Side-chain substitutions in a nanobody against a Rhodococcus protein

The target is a nuclear transport factor 2 family protein from Rhodococcus. The sequence used here may represent a single domain of it.

Target sequence: MPETHAINAIQPVNIVQAFYEAINQRNVDALGALIDESFADYAAVEFPSSLPYGGRLEGAQTLRKVFTGMAAGKAAVGPRAVTVEDIVCNGGRAVALLRFDWYPPHSDQPVPSGACEIWRFEDMKVVEIRAYYWDTAALVAAMS

Starting nanobody (VHH, 112 residues): EVQLVESGGGLVQAGGSLRLSCVASGIDVGRYLFAWYRQPPGNERDWVATIFLDAKKYADSVKGRFTVSRDNAKNTLYLQMNSLEPEDTATYYCWDSKYDIWGQGTLVTVSS

Modelled complex:
């Protein structure tokens, strides 16, 4: 049983790291493959509701389209240059501590920001990512 | 299924006006950021205008001539284009930030 717990903890961290690495390296194929292999069909992501892409997105195919578009550099708004400062994992959850440059639409003036993103796993598959951004009021103000 | 359908394009003389529409299905035009883009013949797609809540932004080339708006009851975005110039000739697209969906576009041709 100890080996199973250690393997379970290692695999969630690896999935989370691979996700952000693929986005940063603009590796559309690797990100698509990761989602195909490691996300539950019903997986969801939730962003702060005040943001232009806020609220909940459900379904692995929807997430695949949105995140691979982000990795391809097609996102008109949102985080770029994501740095993973730490990943803390316990049980079926991993928390990624992030810094990034947040770009308002059609602007080359980013807002330095960050997030805690909580990844939830069931049966070694991602079922939810919930994003808690640093100072969403500043991000919304930058879009005025 | 999220869909965006543009309409209202056509042939217009320089100095004229057109109003484009983008009817949205499966997404609420009042809640998310939407934008208008245009693609001139043989060129890349250029940003035109953005609307999010009460905020509206415009590319420098269209400021004072174009106005973006929405009608939440009809779930429709509009682009009012006044004082049209031949360089405004393009296919116009609407786009949403939540699902990253594009419409099929509507062609505007401005004759001199």
């Amino acid at each position: 049983m100890p080996e199973t717990h250690a393997i379970n903890a290692i695999q969630p961290v690896n999935i989370v790291q691979a996700f952000y690495e693929a986005i940063n390296q603009r590796n559309v194929d690797a990100l698509g493959a990761l989602i195909d292999e490691s996300f539950a069909d019903y997986a969801a992501v939730e962003f702060p509701s005040s943001l232009p892409y806020g609220g909940r997105l459900e379904g692995a195919q929807t997430l695949r389209k949105v995140f691979t578009g982000m990795a391809a550099g097609k996102a008109a708004v949102g985080p770029r240059a994501v740095t993973v400062e730490d990943i803390v994992c316990n049980g079926g959850r991993a928390v990624a501590l992030l810094r990034f440059d947040w770009y308002p639409p059609h602007s080359d003036q980013p807002v330095p920001s960050g997030a805690c993103e909580i990844w939830r796993f069931e049966d070694m598959k991602v079922v939810e990512i919930r994003a808690y951004y640093w100072d969403t009021a500043a991000l919304v103000a930058a879009m005025s | 299924e999220v869909q965006l359908v543009e309409s209202g394009g056509g042939l217009v003389q320089a100095g004229g006006s057109l109003r484009l529409s983008c009817v949205a299905s499966g997404i609420d035009v009042g809640r998310y950021l939407f934008a208008w883009y245009r693609q001139p013949p043989g060129n890349e797609r250029d940003w035109v205008a953005t609307i999010f809540l009460d905020a509206k932004k415009y590319a420098d080339s269209v400021k004072g001539r174009f106005t973006v708006s929405r009608d939440n009851a009809k779930n429709t975005l509009y682009l009012q284009m006044n004082s049209l110039e031949p360089e405004d000739t393009a296919t116009y697209y609407c786009w949403d930030s939540k699902y990253d969906i594009w419409g099929q576009g509507t062609l505007v041709t401005v004759s001199s």

Residues are numbered sequentially along each chain, with no antibody scheme. The site on the target takes in the loop S49 to G55, the strand residues R56 and L57, and a helix running through T62 to M70. It also includes the loops K74 to V77 and P105 to S107, and the helical residues V140 and M143.

All structures and binding effects described here come from computation, not from measurement. Each step makes a substitution in the template, meaning the best design so far, and compares the variant with it. The starting nanobody is the first template.

1. F52->W, in CDR2, scores above the template. The phenylalanine rests against target P52 and M143, and the tryptophan keeps both while also reaching V140. These are all nonpolar side chains, so the gain probably comes from the larger indole ring covering more of a hydrophobic surface. W52 is carried forward.

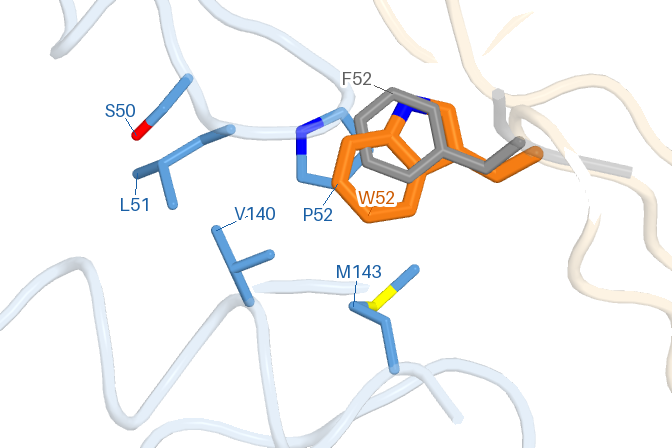
F52->W beside target S50, L51, P52, V140 and M143, with the old side chain in gray, the new one in orange and the target's residues in blue. Only one of the repeated predictions is pictured each time, with dashes for its possible hydrogen bonds; only those that persist from model to model count as bonds in the text.

2. A55->S, also in CDR2, leaves the score about level. The alanine only grazes target M143, whereas the serine hydroxyl forms a hydrogen bond to that residue's backbone. A hydroxyl gives up bonds to water in order to bond to a protein, which may be why the new contact brings no net benefit. The template keeps A55.

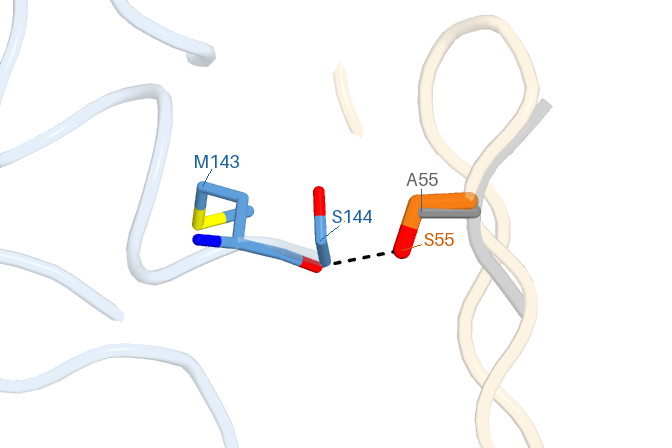
A55->S with target M143 and S144.

3. With D100->Y, in CDR3, the modelled interface improves greatly. The aspartate contributes a hydrogen bond from its backbone to target K65. The tyrosine instead lies against target V66, G69, M70 and A75. Glycine and alanine leave room for a bulky neighbor, while valine and methionine offer nonpolar surface, so this patch plausibly suits a ring much better than a carboxylate. Elsewhere, binder L33 trades target P105 for V77, binder W95 gains target A75, and binder Y37 lets go of target H106. Y100 joins W52 in the template.

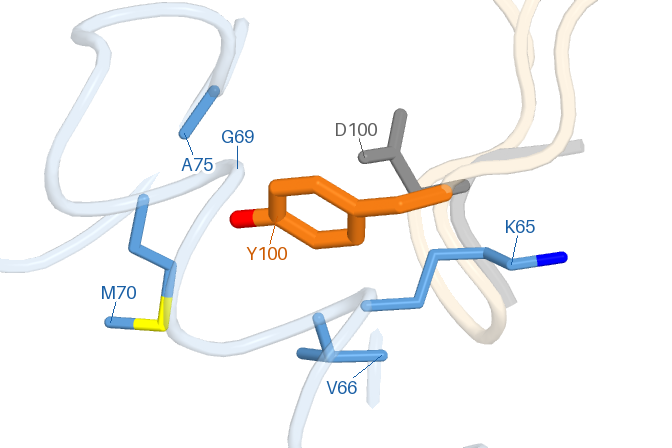
D100->Y with target K65, V66, G69, M70 and A75.

4. Y58->R, in CDR2, has a neutral predicted effect. Neither the tyrosine nor the arginine makes lasting contact with the target, so the added positive charge apparently has nothing to act on. Y58 stays.

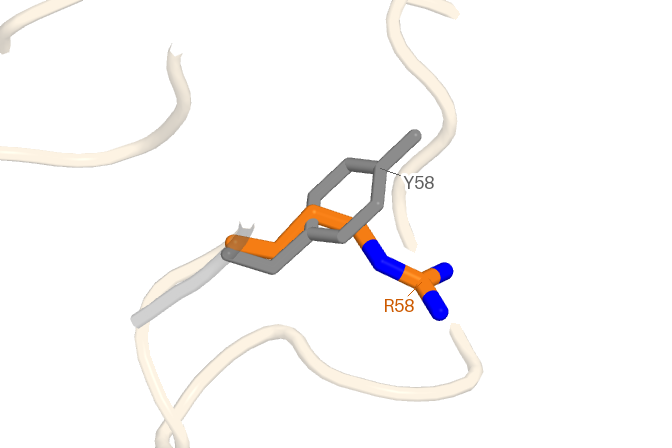
Y58->R, with no target residue near enough to be drawn.

5. W52->Y, in CDR2, is disfavored by the calculation. The tyrosine still touches target P52 and M143 and adds a hydrogen bond to the backbone of S50, but it does not reach V140. Nearby, binder W47 and T50 gain hydrogen bonds to target H106, and contact with target P105 passes from binder T50 to L33. Like phenylalanine, tyrosine has a smaller ring than tryptophan and misses V140, which suggests that nonpolar coverage matters more here than extra hydrogen bonds. W52 is retained.

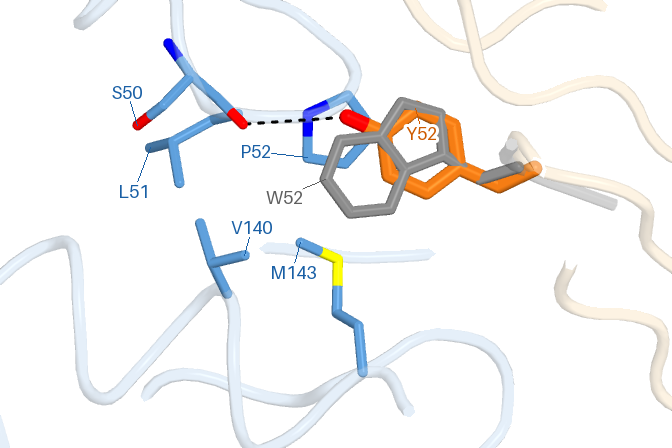
W52->Y with target S50, L51, P52, V140 and M143.

6. Y100->K, in CDR3, scores far below the template. The calculation cannot place this variant on the target with confidence, so there are no new contacts to interpret. A reasonable inference is that a charged amino group is a poor replacement for the ring that covers target V66, G69, M70 and A75. The template keeps Y100.

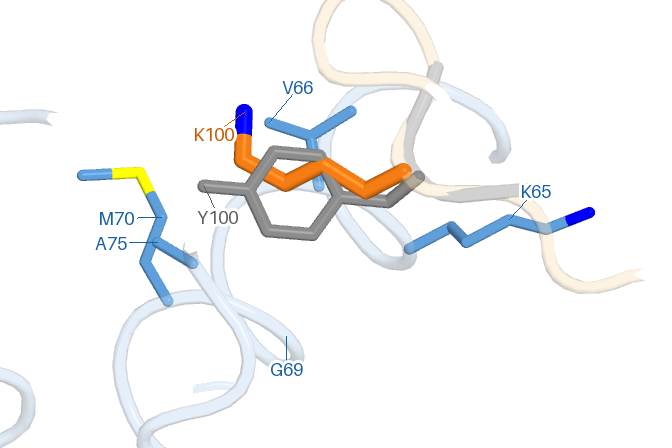
Y100->K, superimposed on the template's pose, with target K65, V66, G69, M70 and A75.

7. After L33->Y, in CDR1, the nanobody is less likely to bind, by the model. The backbone-to-backbone hydrogen bond with target P52 survives, but the side chain leaves P52 and V77 for A76 and P105. Other residues are affected too: binder T50, W95 and Y100 lose contact with target P105, A75 and M70 respectively, while binder W47 gains a hydrogen bond to target H106. The tyrosine seems too long for the space that leucine fills and may unsettle its neighbors. L33 stays.

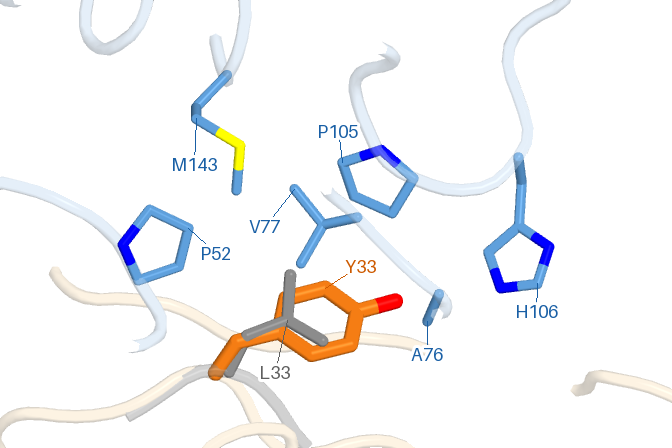
L33->Y with target P52, A76, V77, P105, H106 and M143.

8. R31->K, in CDR1, scores about the same as the template. The arginine just brushes target G54, and the lysine has no persistent contact. The charge is conserved and there is little to lose, which fits the flat result. R31 is kept.

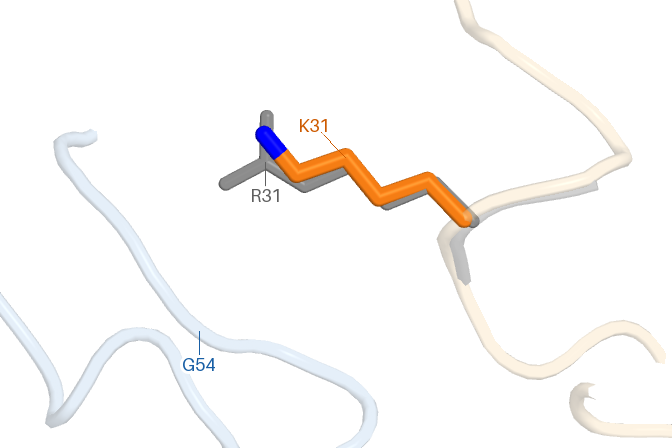
R31->K with target G54.

9. Y58->W, in CDR2, is neither favored nor disfavored by the calculation. The tryptophan, like the tyrosine and arginine before it, finds no stable partner on the target. A bigger ring presumably helps only where it has a surface to lie on. The template is unchanged.

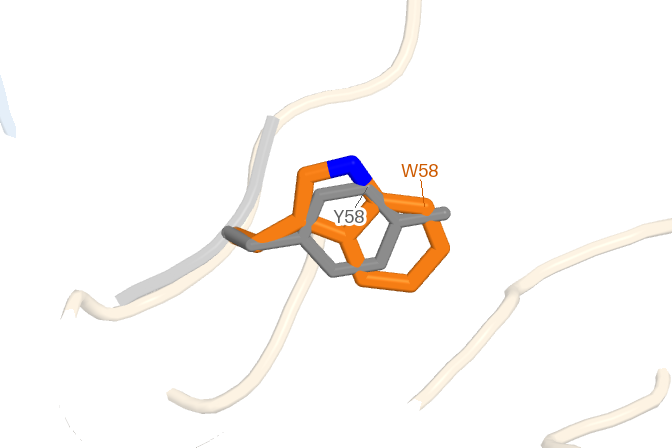
Y58->W, with no target residue within drawing range.

10. For Y32->R, in CDR1, the predicted effect is negative. The tyrosine lightly touches target P52, Y53 and G54. The arginine presses against G54 and forms hydrogen bonds to the backbones of S49, L51 and G54. Meanwhile, binder K98 loses its own bond to target G54 and moves against G55, binder I101 leaves target K65, and binder W47 gains a bond to target H106. The arginine may be competing with K98 for the same loop, so that its new bonds come at the expense of CDR3. Y32 stays.

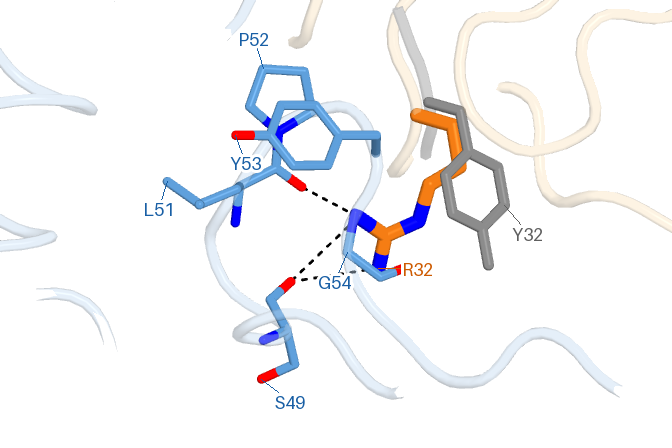
Y32->R with target S49, L51, P52, Y53 and G54.

11. With Y100->R, in CDR3, the modelled interface deteriorates sharply. The arginine keeps target M70 and bonds to the backbone of V77, but gives up V66, G69 and A75. The disturbance spreads: binder L33 slips from target V77 to P105, binder W95 loses target A76, and binder K98 loses its bond to target G54. Binder Y37 picks up target A75 and H106. Taken with the aspartate and lysine results, this suggests that the patch tolerates charge of either sign poorly. Y100 is retained.

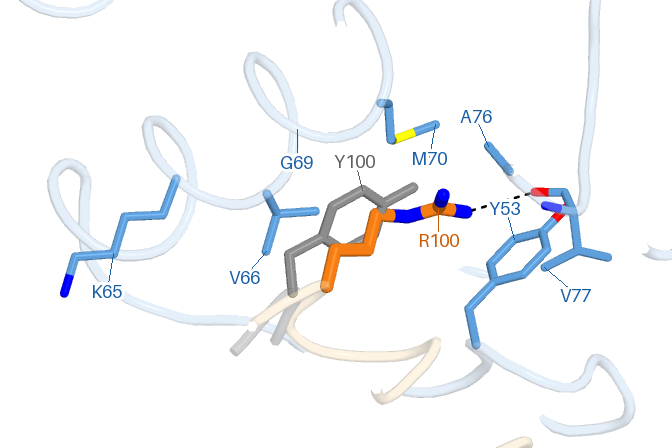
Y100->R with target Y53, K65, V66, G69, M70, A76 and V77.

12. S97->A, in CDR3, is favored by the calculation. The serine forms a hydrogen bond to the backbone of target P52, while the alanine makes only light contact with P52, Y53 and V77. The contacts alone do not explain the gain. One possibility is that, in these largely nonpolar surroundings, the bond does not repay the cost of stripping water from the hydroxyl. A97 enters the template alongside W52 and Y100.

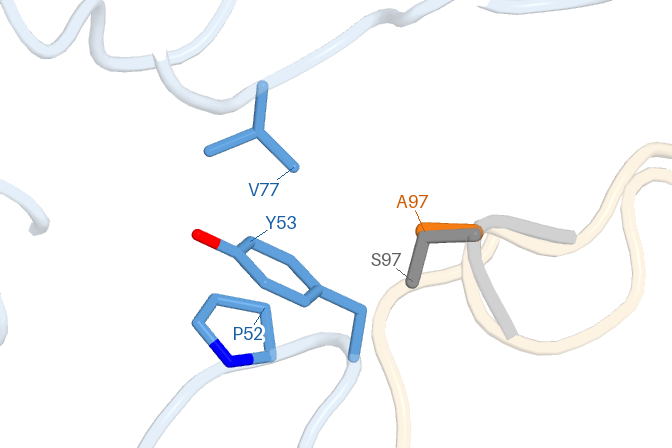
S97->A with target P52, Y53 and V77.

13. W52->Y, now made with A97 present, scores below the template. As in step 5, the tyrosine holds target P52 and M143, bonds to the backbone of S50 and loses V140. Binder L33 again takes over target P105 from binder T50, and binder W47 bonds to target H106. The preference for tryptophan therefore holds with either serine or alanine at binder position 97, and W52 stays.

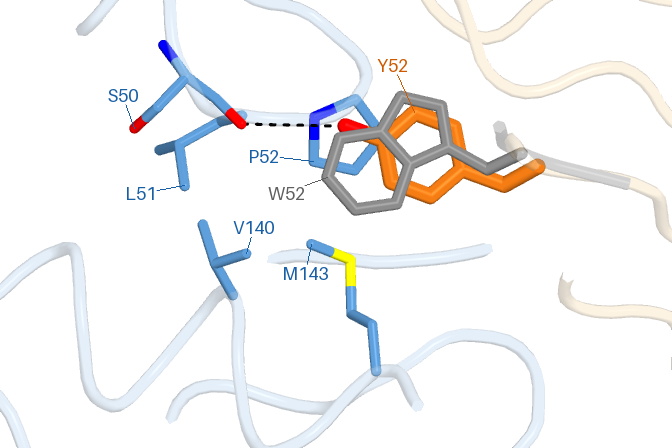
W52->Y in the A97 background, with target S50, L51, P52, V140 and M143.

14. Y32->F, in CDR1, leaves the modelled interface about as good as before. In this template the tyrosine leans on target Y53, and the phenylalanine does likewise. The hydroxyl thus appears dispensable, while the loss with arginine in step 10 suggests that an uncharged ring suits the position. The template keeps Y32.

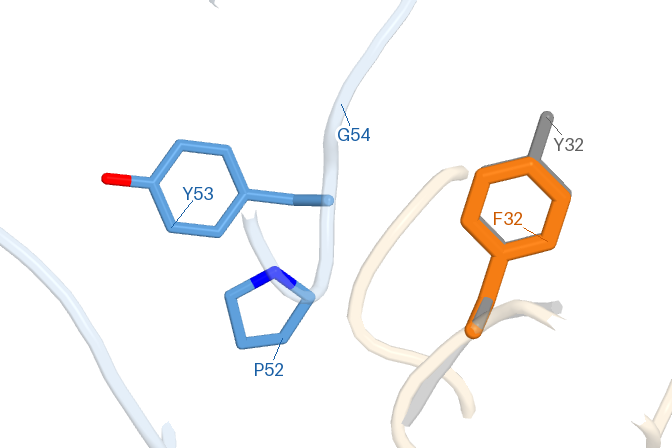
Y32->F with target P52, Y53 and G54.

15. A97->P, in CDR3, makes the nanobody much less likely to bind, by the model. The proline sits against target V77, where the alanine only skims P52, Y53 and V77. Binder L33 loses V77 and moves to target P105, binder Y37 engages target H106, and binder K98 loses its bond to the backbone of target R56. Proline is nonpolar, but it also restricts the backbone and lacks an amide hydrogen. It probably distorts CDR3 or crowds out L33. A97 is retained.

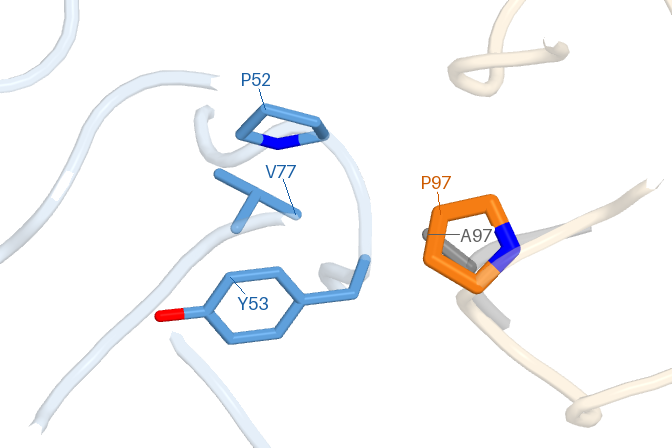
A97->P with target P52, Y53 and V77.

16. Y100->M, in CDR3, scores roughly level with the template. The methionine covers target V66, G69, M70 and A75, as the tyrosine does, and extends to K74. Binder L33 also gains target P105. An aromatic ring is evidently not essential: what the two side chains share is substantial nonpolar surface and no charge. With no clear gain, Y100 stays.

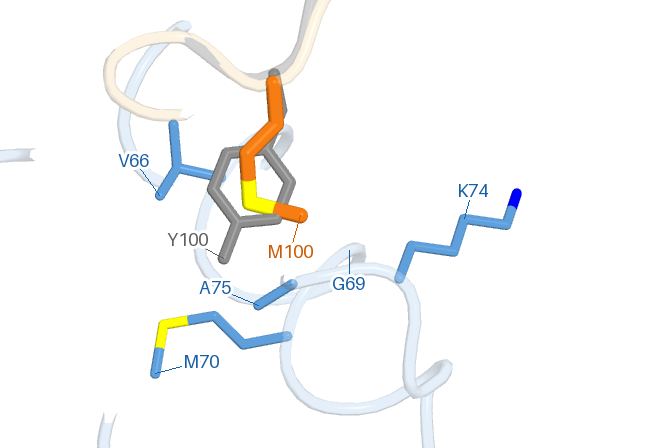
Y100->M with target V66, G69, M70, K74 and A75.

17. Y100->D, which restores the starting residue in CDR3, has a negative predicted effect. The aspartate touches target K65 and bonds to it through its own backbone, leaving V66, G69, M70 and A75 uncovered. Binder L33 shifts from target V77 to P105, binder Y99 loses target T62, and binder W47 gains a bond to target H106. The loss is less pronounced than the gain in step 3, for reasons the contacts do not reveal, but both point to a preference for an uncharged side chain. Y100 is kept.

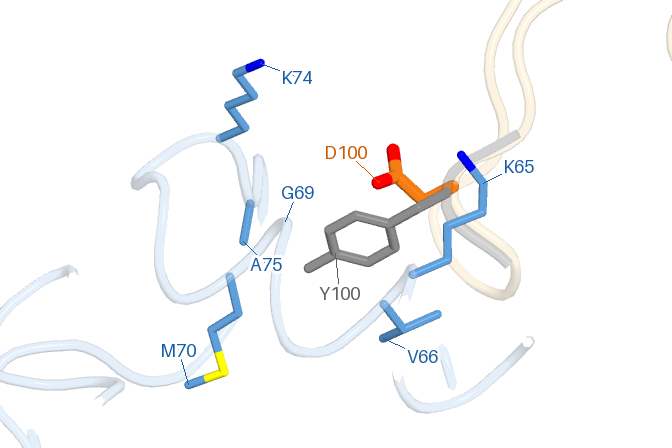
Y100->D with target K65, V66, G69, M70, K74 and A75.

The best design overall is the template from step 12, which carries F52->W, S97->A and D100->Y. It scores far above the starting nanobody, and its interface is predicted with confidence.

Final sequence: EVQLVESGGGLVQAGGSLRLSCVASGIDVGRYLFAWYRQPPGNERDWVATIWLDAKKYADSVKGRFTVSRDNAKNTLYLQMNSLEPEDTATYYCWDAKYYIWGQGTLVTVSS

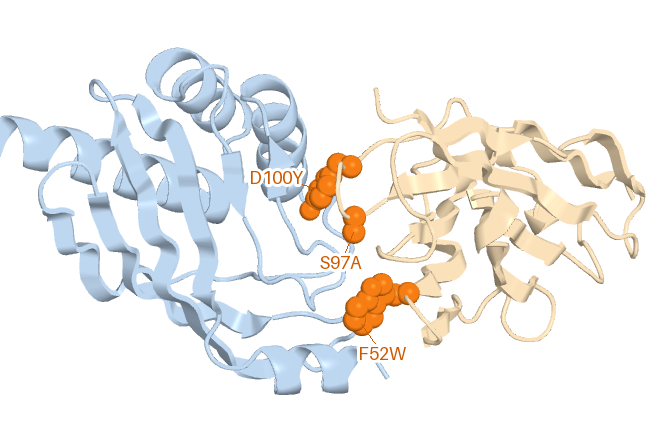
The whole final complex, with the target in pale blue, the binder in pale orange and the side chains that differ from the start as orange spheres.

The predictions favor a binder that covers this target's nonpolar patches. Binder position 100 has the strongest predicted influence and needs a large uncharged side chain, tyrosine or methionine, over target V66, G69, M70 and A75. Position 52 does best with tryptophan, which spans target P52, V140 and M143. Near target P52 and V77, the calculation prefers leucine at position 33 and the small alanine at position 97. At position 32, either tyrosine or phenylalanine serves against target Y53.

The rest of CDR3 supports these contacts in the model, although it is not varied here. Binder W95 rests on target A75 and A76, K98 bonds to the backbones of target G54 and R56, Y99 lies on target L57 and T62, and I101 meets target K65. Outside CDR3, binder W47, T50 and K57 engage target P105 and H106, and binder R31 bonds to the backbone of target S49. The substitutions tried at binder positions 31, 55 and 58 make little predicted difference.

The predictions argue against charge at binder position 100, proline at 97, tyrosine at 33, arginine at 32 and smaller rings at 52. They also discourage trading well-fitted nonpolar contact for extra hydrogen bonds, since several variants gain such bonds and still score below the template.